# Minibinder substitutions against a Latimeria chalumnae C-type lectin domain-containing protein

The target is a C-type lectin domain-containing protein from Latimeria chalumnae.

Target sequence: TCCKHPKDPTNMDSKIRCPSGWFIYLTHCYGYFEETLSWEDAEKECVSYGLGTHLASVHNFIEGALIASFISQYQNTTNVWIGGQNNKKAHQWEWKDGSPFKYKSWKKGKPSCSAKGHTCMELTAAQGLRKWSDSACHNTRPFVCKFLAKTKMP

Starting binder sequence: QPLSFAIMLFAVLDKLSDEQLRQFIKNHRDYMRELLREFKDHPGMEEYHQKHFPRVYKIIKEELAKNQ

Co-folded model of the target and the binder:
Amino acid sequence: TCCKHPKDPTNMDSKIRCPSGWFIYLTHCYGYFEETLSWEDAEKECVSYGLGTHLASVHNFIEGALIASFISQYQNTTNVWIGGQNNKKAHQWEWKDGSPFKYKSWKKGKPSCSAKGHTCMELTAAQGLRKWSDSACHNTRPFVCKFLAKTKMP
Amino acid sequence: QPLSFAIMLFAVLDKLSDEQLRQFIKNHRDYMRELLREFKDHPGMEEYHQKHFPRVYKIIKEELAKNQ
């Protein structure tokens, strides 16, 4: 496997751990992936890691700021997919991980009112990866995955 | 995971008002205790955060000293 096994998976010493290269915030692990994929393929890639992993949802200022800071250690010039997509039939944005869509951090003038095509959510490099924009889902971008961490890793 | 994450977190927390910061810590006491506990494994980290983020550090210690 690409990960070390925990020495004692039944140990009740409750440190929460993330895979190598991912960061932890509260009870979640976040990973940044430089490979550029369509939104759908990025979501499939996140899902492939198991553990209920999806493209990242963002629920508050602190979470958004930490994700932006983490990505910026690698690059700050390219927009980055996160887990929002526009459900045109319901006329609302949704997080792919199913979490409630309440917190908003849209770039000024976004999301677009345009009726063209299926649109997906990206962090905008021009706004320090702190603000969101909508973009055609077939565009290819690096991406962020997120999953709920357990008290120990398998 | 990495020592630079704690610096990023404190820098973000330092943008919160005292009230917002206290509420965050109250909501996440175990997370904050574990983070500070990790400072013991990394010489200089506690001193660094106390020096560079004194308001955040002080409020964290105050809130963690309170019983649940």

All structures and binding outcomes here are computational predictions, and none comes from an assay.

Candidate 1. Changing binder Glu38 to Phe lowers predicted affinity relative to the starting design. Glu38, in helix 3, only grazes target Lys15, and the variant has no reliable pose. Losing an acid near that lysine may matter, but so light a contact explains little.

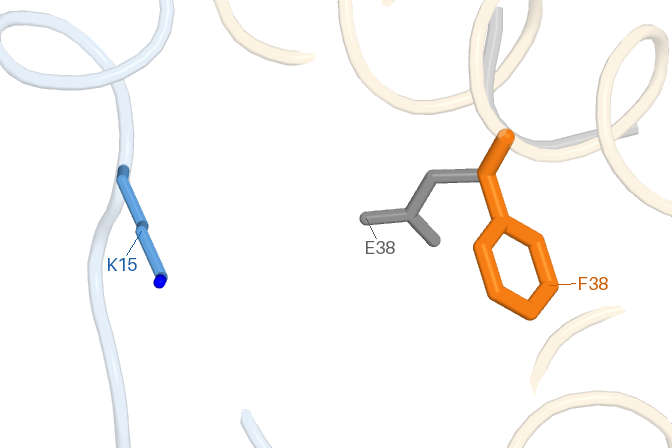
Glu38 to Phe near target Lys15, with the old side chain in gray, the new one in orange and target residues in blue. In every panel, a dashed line is a polar contact in that particular model; the description keeps to bonds found in a majority of the models.

Candidate 2. The substitutions are Met8 to Phe and Leu9 to Pro, and the predicted verdict is a large loss. In helix 1, Met8 rests on target Ser69 and Phe70, and Leu9 on target Leu66. The variant finds no dependable placement. Proline probably disrupts the helix, though its effect cannot be separated from that of the bulkier Phe8.

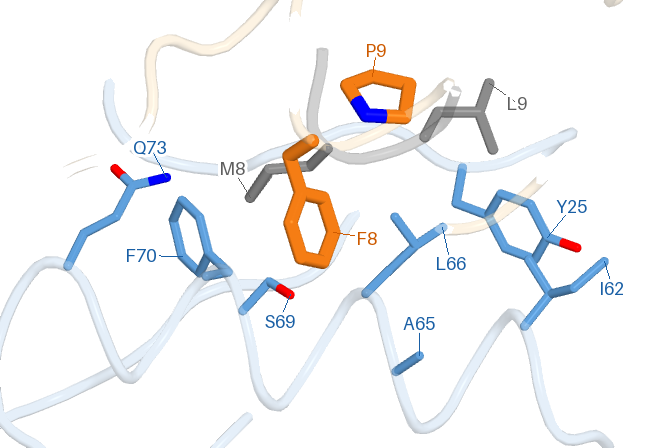
Met8 to Phe and Leu9 to Pro, overlaid on the earlier pose, with target residues including Leu66, Ser69 and Phe70.

Candidate 3. With Ser4 to Val, Leu9 to Met and Val12 to Phe, the binder is predicted to bind much less tightly. Ser4 brushes target Gln73, Leu9 meets target Leu66, and Val12 in helix 1 fits against target Phe61, Ile62 and Ala65. No convincing complex emerges. An aromatic ring may be too large for the valine's space, but any of the substitutions could contribute.

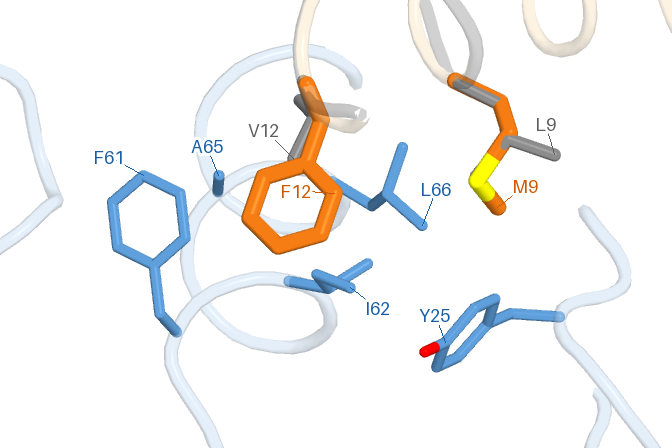
Val12 to Phe and Leu9 to Met, overlaid on the earlier pose, with target Tyr25, Phe61, Ile62, Ala65 and Leu66.

Candidate 4. The binder with His28 to Val is a weaker predicted hit than the working design, still the starting sequence. His28 lies in the loop between helices 2 and 3, against target Leu26. The variant's placement is uncertain. A short, branched valine may fail to reach the leucine or may suit the loop poorly.

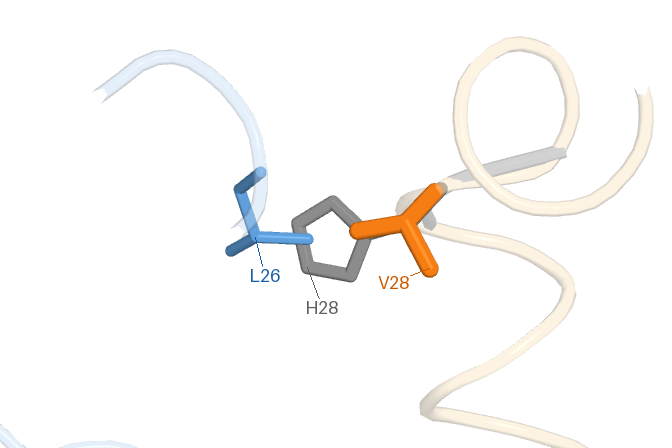
His28 to Val, overlaid on the earlier pose, beside target Leu26.

Candidate 5. With Leu16 to Asn, Glu34 to Asp and Glu38 to Gln applied, predicted binding is greatly reduced. Leu16, just past helix 1, lightly touches target Ile62, while Glu34 in helix 3 lies against target Lys15 and Glu38 skims it. The variant has no reliable pose. Both a polar residue beside Ile62 and a shorter or neutralized acid near the lysine are plausible causes.

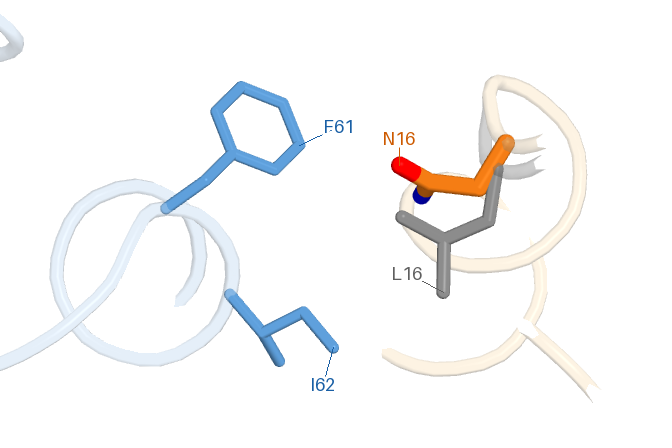
Leu16 to Asn, overlaid on the earlier pose, with target Phe61 and Ile62.

Candidate 6. Changing Phe24 to Glu and Glu38 to Asp leaves predicted affinity about the same, and neither is kept. Phe24 in helix 2 covers target Tyr25, Leu26 and Ile62, whereas Glu24 retains only Ile62. Asp38 grazes target Met12 instead of target Lys15. Binder Met8 picks up target Leu66, which may offset the lost aromatic packing.

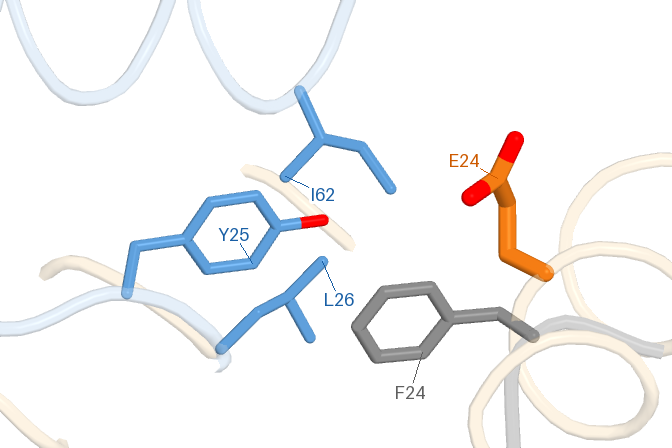
Phe24 to Glu with target Tyr25, Leu26 and Ile62.

Candidate 7. For His42 to Asn, the predicted verdict is neutral. Neither side chain at this loop position holds a steady contact with the target. Binder Glu34 loses its contact with target Lys15 at no evident cost, suggesting that this pairing matters little. The working design stays as it is.

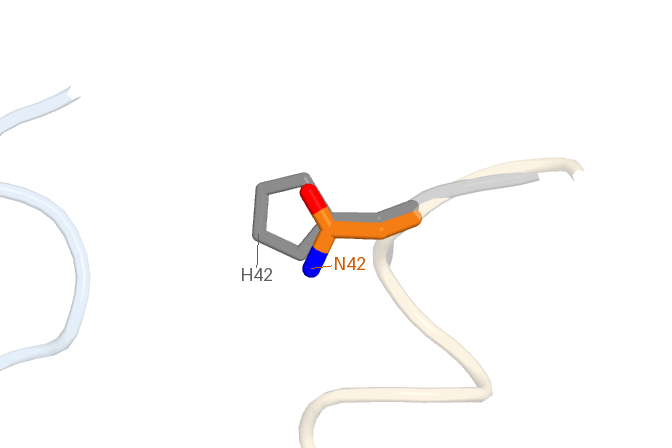
His42 to Asn, with the old binder overlaid on the new pose and no target residue near enough to draw.

Candidate 8. With Lys15 to Glu, Glu38 to Phe and Gln50 to Lys, the binder is predicted to bind much more tightly, and this becomes the working design. Binder Lys15 in helix 1 lies against target Phe61 but puts a positive charge near target Arg130. Glu15 keeps the Phe61 contact and forms a salt bridge with the arginine. Neither Phe38 nor Lys50, in helix 4, makes steady target contact. Elsewhere, Ser4 gains a hydrogen bond to target Gln73, Met8 reaches target Leu66, and Phe5 leaves target Tyr25. Turning repulsion into attraction is the likeliest explanation, although the substitutions arrive together.

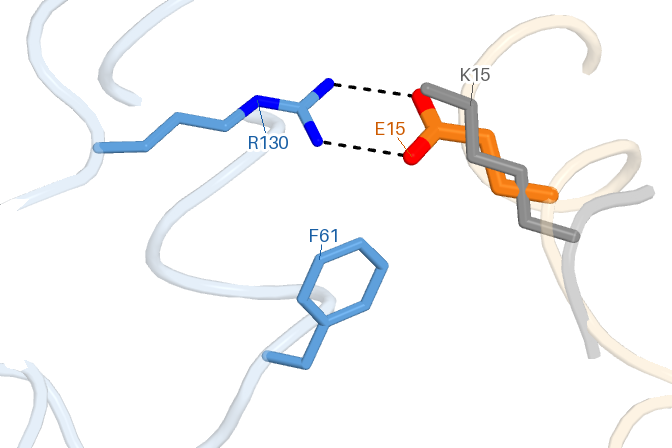
Lys15 to Glu with target Phe61 and Arg130.

Candidate 9. The binder with Val12 to Met and Glu34 to Ala is a far weaker predicted hit than the new working design. Val12 now nestles against target Ile62, Ala65 and Leu66, while Glu34 has no steady partner on the target. The variant yields no trustworthy pose. As in candidate 3, crowding at position 12 is a reasonable but untested explanation.

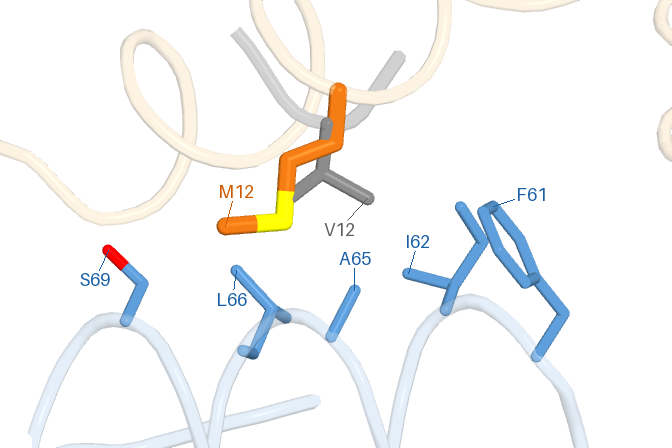
Val12 to Met with target Phe61, Ile62, Ala65, Leu66 and Ser69.

Candidate 10. With Glu15 to Ala applied, predicted binding is sharply reduced. Alanine cannot form the salt bridge to target Arg130 and offers little surface to target Phe61, and the binder has no dependable placement. This single substitution suggests that the glutamate contributes more than the mere absence of a positive charge.

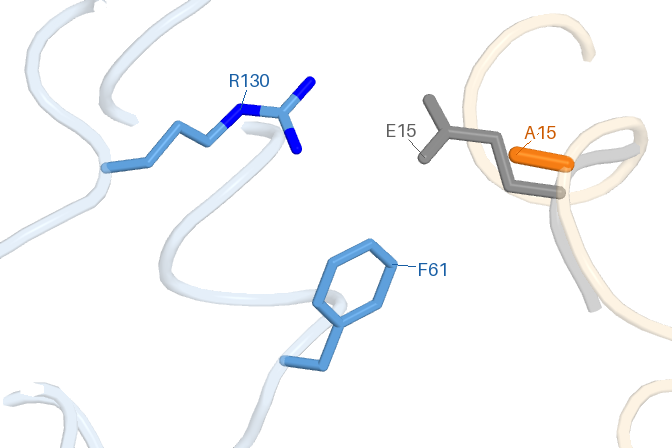
Glu15 to Ala with target Phe61 and Arg130.

Candidate 11. Changing Glu15 to Thr greatly lowers predicted affinity. Thr15 only brushes target Phe61 and makes no salt bridge with target Arg130. The pose shifts, and Ser4 loses its hydrogen bond to target Gln73. A short, neutral hydroxyl side chain apparently cannot replace the glutamate's reach and charge.

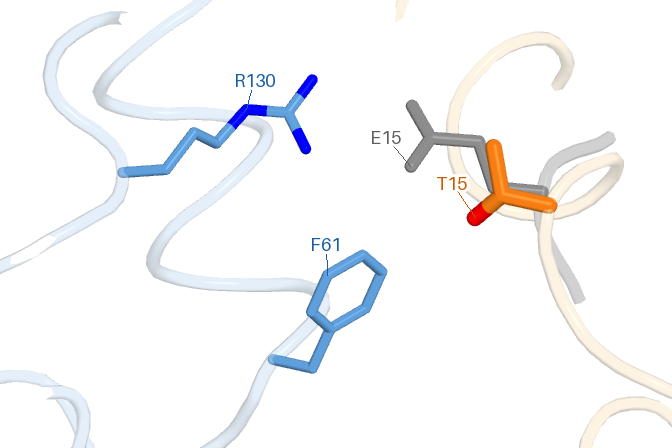
Glu15 to Thr with target Phe61 and Arg130.

Candidate 12. For Val12 to Glu with Phe24 to Thr, the predicted verdict is a large loss. Val12 faces target Ile62, Ala65 and Leu66, Phe24 rests on target Tyr25 and Ile62, and the variant has no reliable pose. Since candidate 6 tolerates a polar residue at 24, burying a charge at 12 is the more likely culprit.

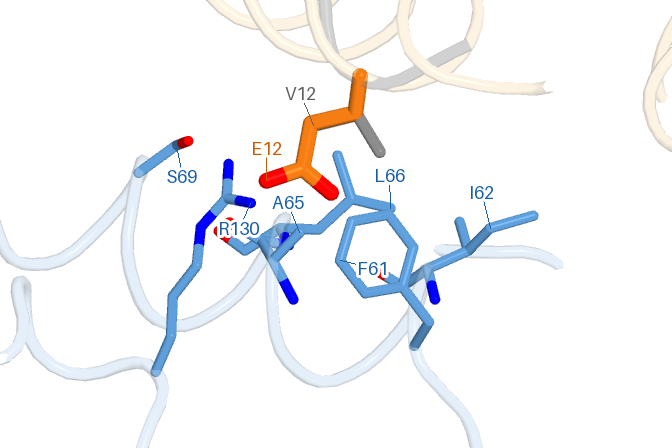
Val12 to Glu, overlaid on the earlier pose, with target residues including Ile62, Ala65 and Leu66.

Candidate 13. With Leu3 to Tyr and His49 to Ala, the binder is predicted to bind about as tightly as before. Near the N-terminus, Leu3 has no steady target contact and Tyr3 just reaches target Gln73. Position 49 in helix 4 stays clear of the target with either residue. The interface changes little, and the pair is not carried forward.

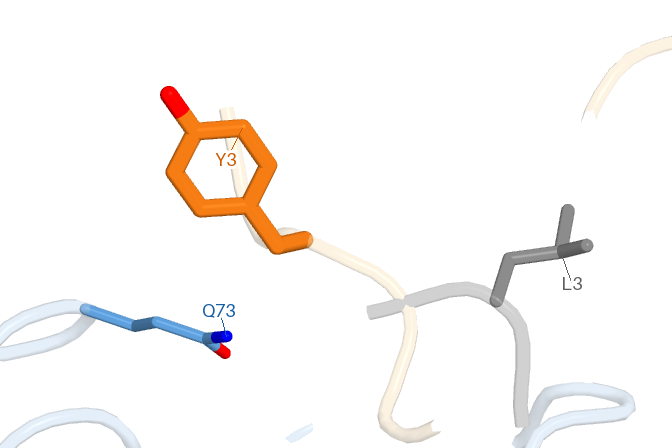
Leu3 to Tyr beside target Gln73, with the old binder overlaid on the new pose.

Candidate 14. The binder with Pro2 to His is a predicted hit comparable to the working design. Neither residue holds a steady target contact, so this end of the chain seems tolerant of change. Pro2 stays.

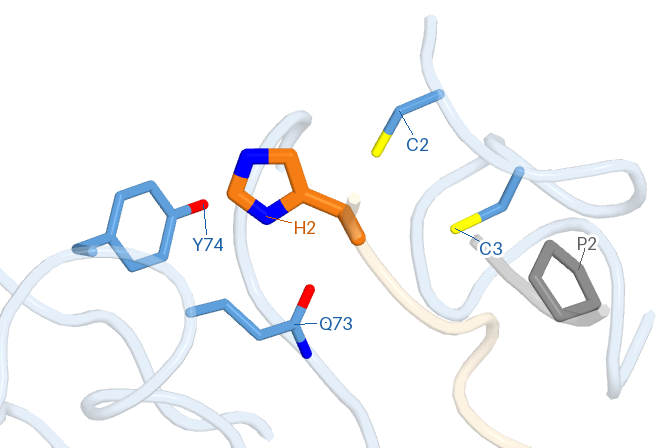
Pro2 to His near target Cys2, Cys3, Gln73 and Tyr74, with the old binder overlaid on the new pose.

Candidate 15. With Glu15 to Arg, Phe24 to Ile and Glu34 to Ala applied, predicted binding is greatly reduced. No convincing complex emerges. Arg15 removes the salt bridge and would put a positive charge back beside target Arg130, a likely cause given candidates 10 and 11. Ile24 may also fit target Tyr25 and Ile62 differently, while Glu34 has no steady contact to lose.

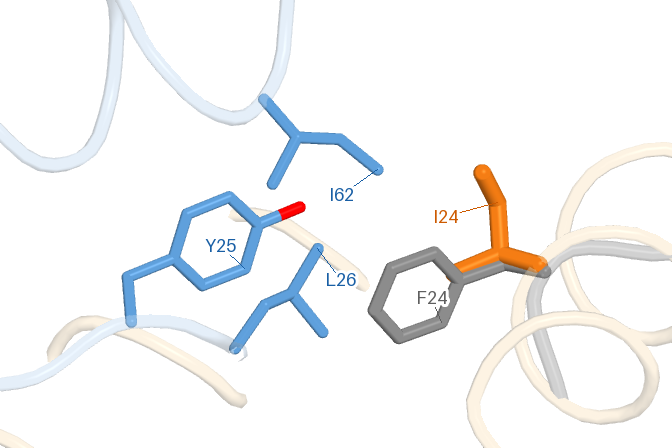
Phe24 to Ile, overlaid on the earlier pose, with target Tyr25, Leu26 and Ile62.

Candidate 16. Changing Phe5 to Tyr, Leu9 to Val and Phe24 to Tyr sharply lowers predicted affinity. Phe5 in helix 1 lies on target Phe23 and Ile24, Leu9 on target Leu66, and Phe24 on target Tyr25 and Ile62. The variant cannot be placed reliably. The added hydroxyls may suit these largely nonpolar surfaces poorly, and valine is shorter and less helix-friendly than leucine, but the effects are not separated.

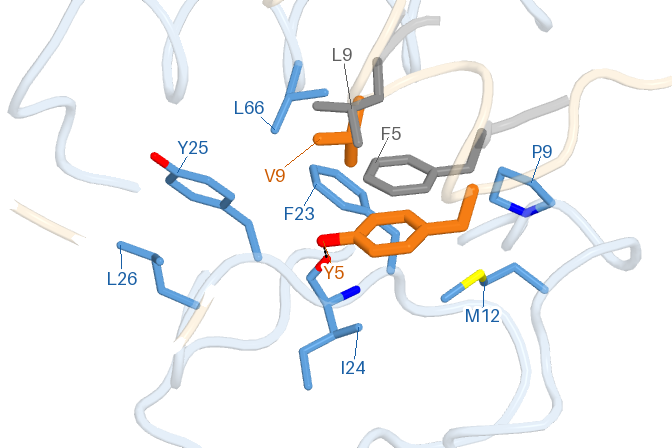
Phe5 to Tyr and Leu9 to Val with target residues including Phe23, Ile24, Tyr25 and Leu66.

Candidate 17. For Phe5 to Ile with Met8 to Leu, the predicted verdict is a gain, and both enter the working design. Ile5 keeps target Phe23 but gives up Ile24. Leu8 keeps target Ser69 and Phe70 and trades Leu66 for Gln73. The pose shifts, costing the hydrogen bond from Ser4 to target Gln73 and the contact between Glu15 and target Phe61. These compact aliphatic residues may seat helix 1 better, though the contacts alone do not show why.

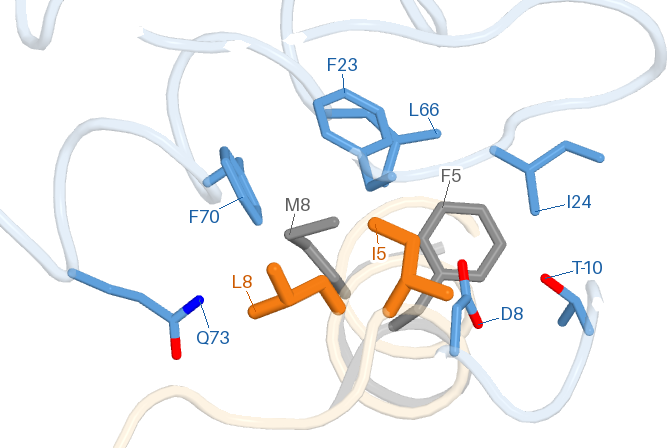
Met8 to Leu and Phe5 to Ile with target residues including Phe23, Ile24, Leu66, Phe70 and Gln73.

Candidate 18. With Leu16 to Gln, the binder is predicted to bind less tightly. In the working design, Leu16 now lies against target Phe61 and Ile62. Gln16 keeps only Phe61, and the pose shifts. A polar amide is probably a poorer match for this hydrophobic patch, consistent with candidate 5.

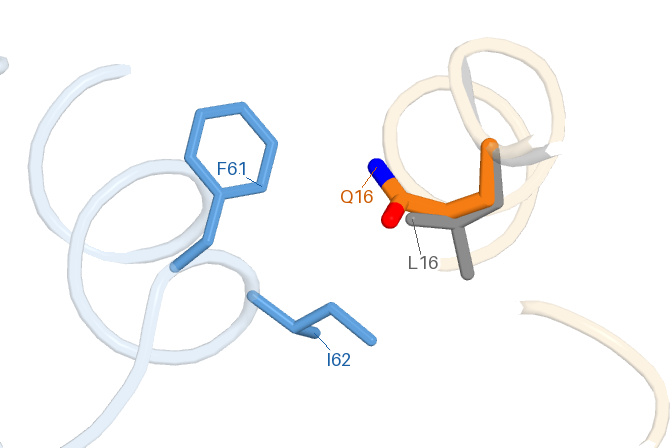
Leu16 to Gln with target Phe61 and Ile62.

Candidate 19. The binder with His49 to Ala is a stronger predicted hit than the working design and replaces it. Neither residue contacts the target steadily, yet binder Tyr31 gains a contact with target Tyr25 and binder Leu35 with target Met12. The effect seems indirect, perhaps through helix 3 settling differently. The same substitution gives no gain in candidate 13, where it accompanies Tyr3 in an earlier design, so the benefit may depend on context.

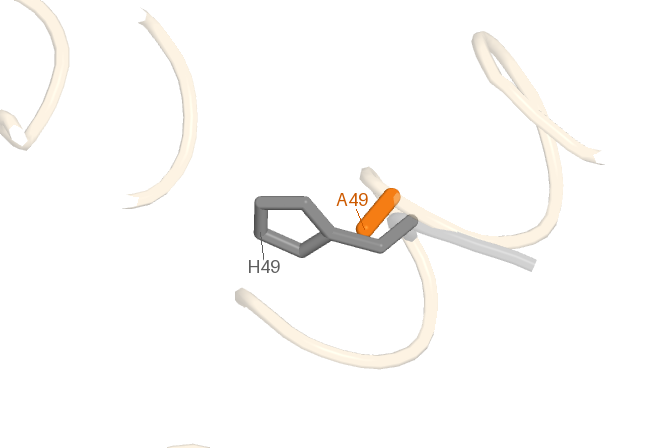
His49 to Ala, with no target residue near enough to draw.

Candidate 19 is the best design overall, with a confidently modelled interface and far better predicted binding than the start. It carries Phe5 to Ile, Met8 to Leu, Lys15 to Glu, Glu38 to Phe, His49 to Ala and Gln50 to Lys.

Final binder sequence: QPLSIAILLFAVLDELSDEQLRQFIKNHRDYMRELLRFFKDHPGMEEYAKKHFPRVYKIIKEELAKNQ

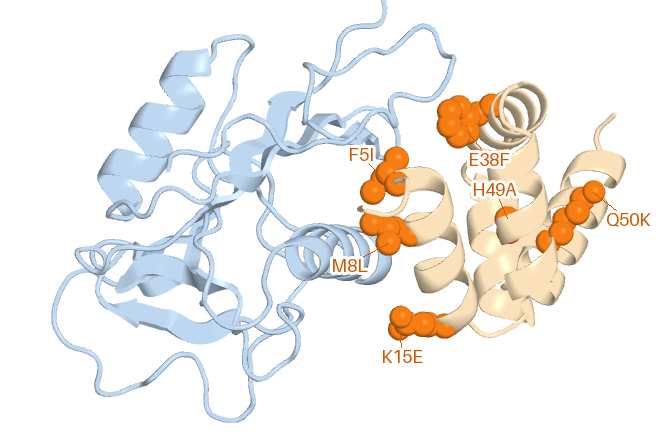
The whole final complex, with the target in pale blue, the binder in pale orange and side chains that differ from the start as orange spheres.

Against this target, the predictions favor a mostly nonpolar face on helix 1 with a glutamate at binder position 15 to pair with target Arg130. Alanine and threonine there each fare far worse, and a positive charge is best avoided. Along that face, the favored residues are aliphatic: Ile5 on target Thr10, Phe23 and Leu66; Leu8 on target Ser69, Phe70 and Gln73; Leu9 on target Tyr25 and Leu66; and a small Val12 on target Ile62, Ala65 and Leu66. Every candidate with a larger or charged residue at 12, or a replacement for Leu9, ranks far lower, although each carries other substitutions too.

Around this core, the predictions favor hydrophobic Leu16 over a polar amide beside target Phe61, and His28 over valine against target Leu26. Binder Phe24 and Tyr31 cover target Tyr25, though Phe24 appears replaceable in at least one setting. Binder Tyr31, Leu35 and Phe38 gather on target Met12 in the final model, but Phe38 alone lowers predicted affinity in the starting design. Binder positions 2 and 42 tolerate the substitutions tried, while alanine at 49 is favored in the final background without touching the target.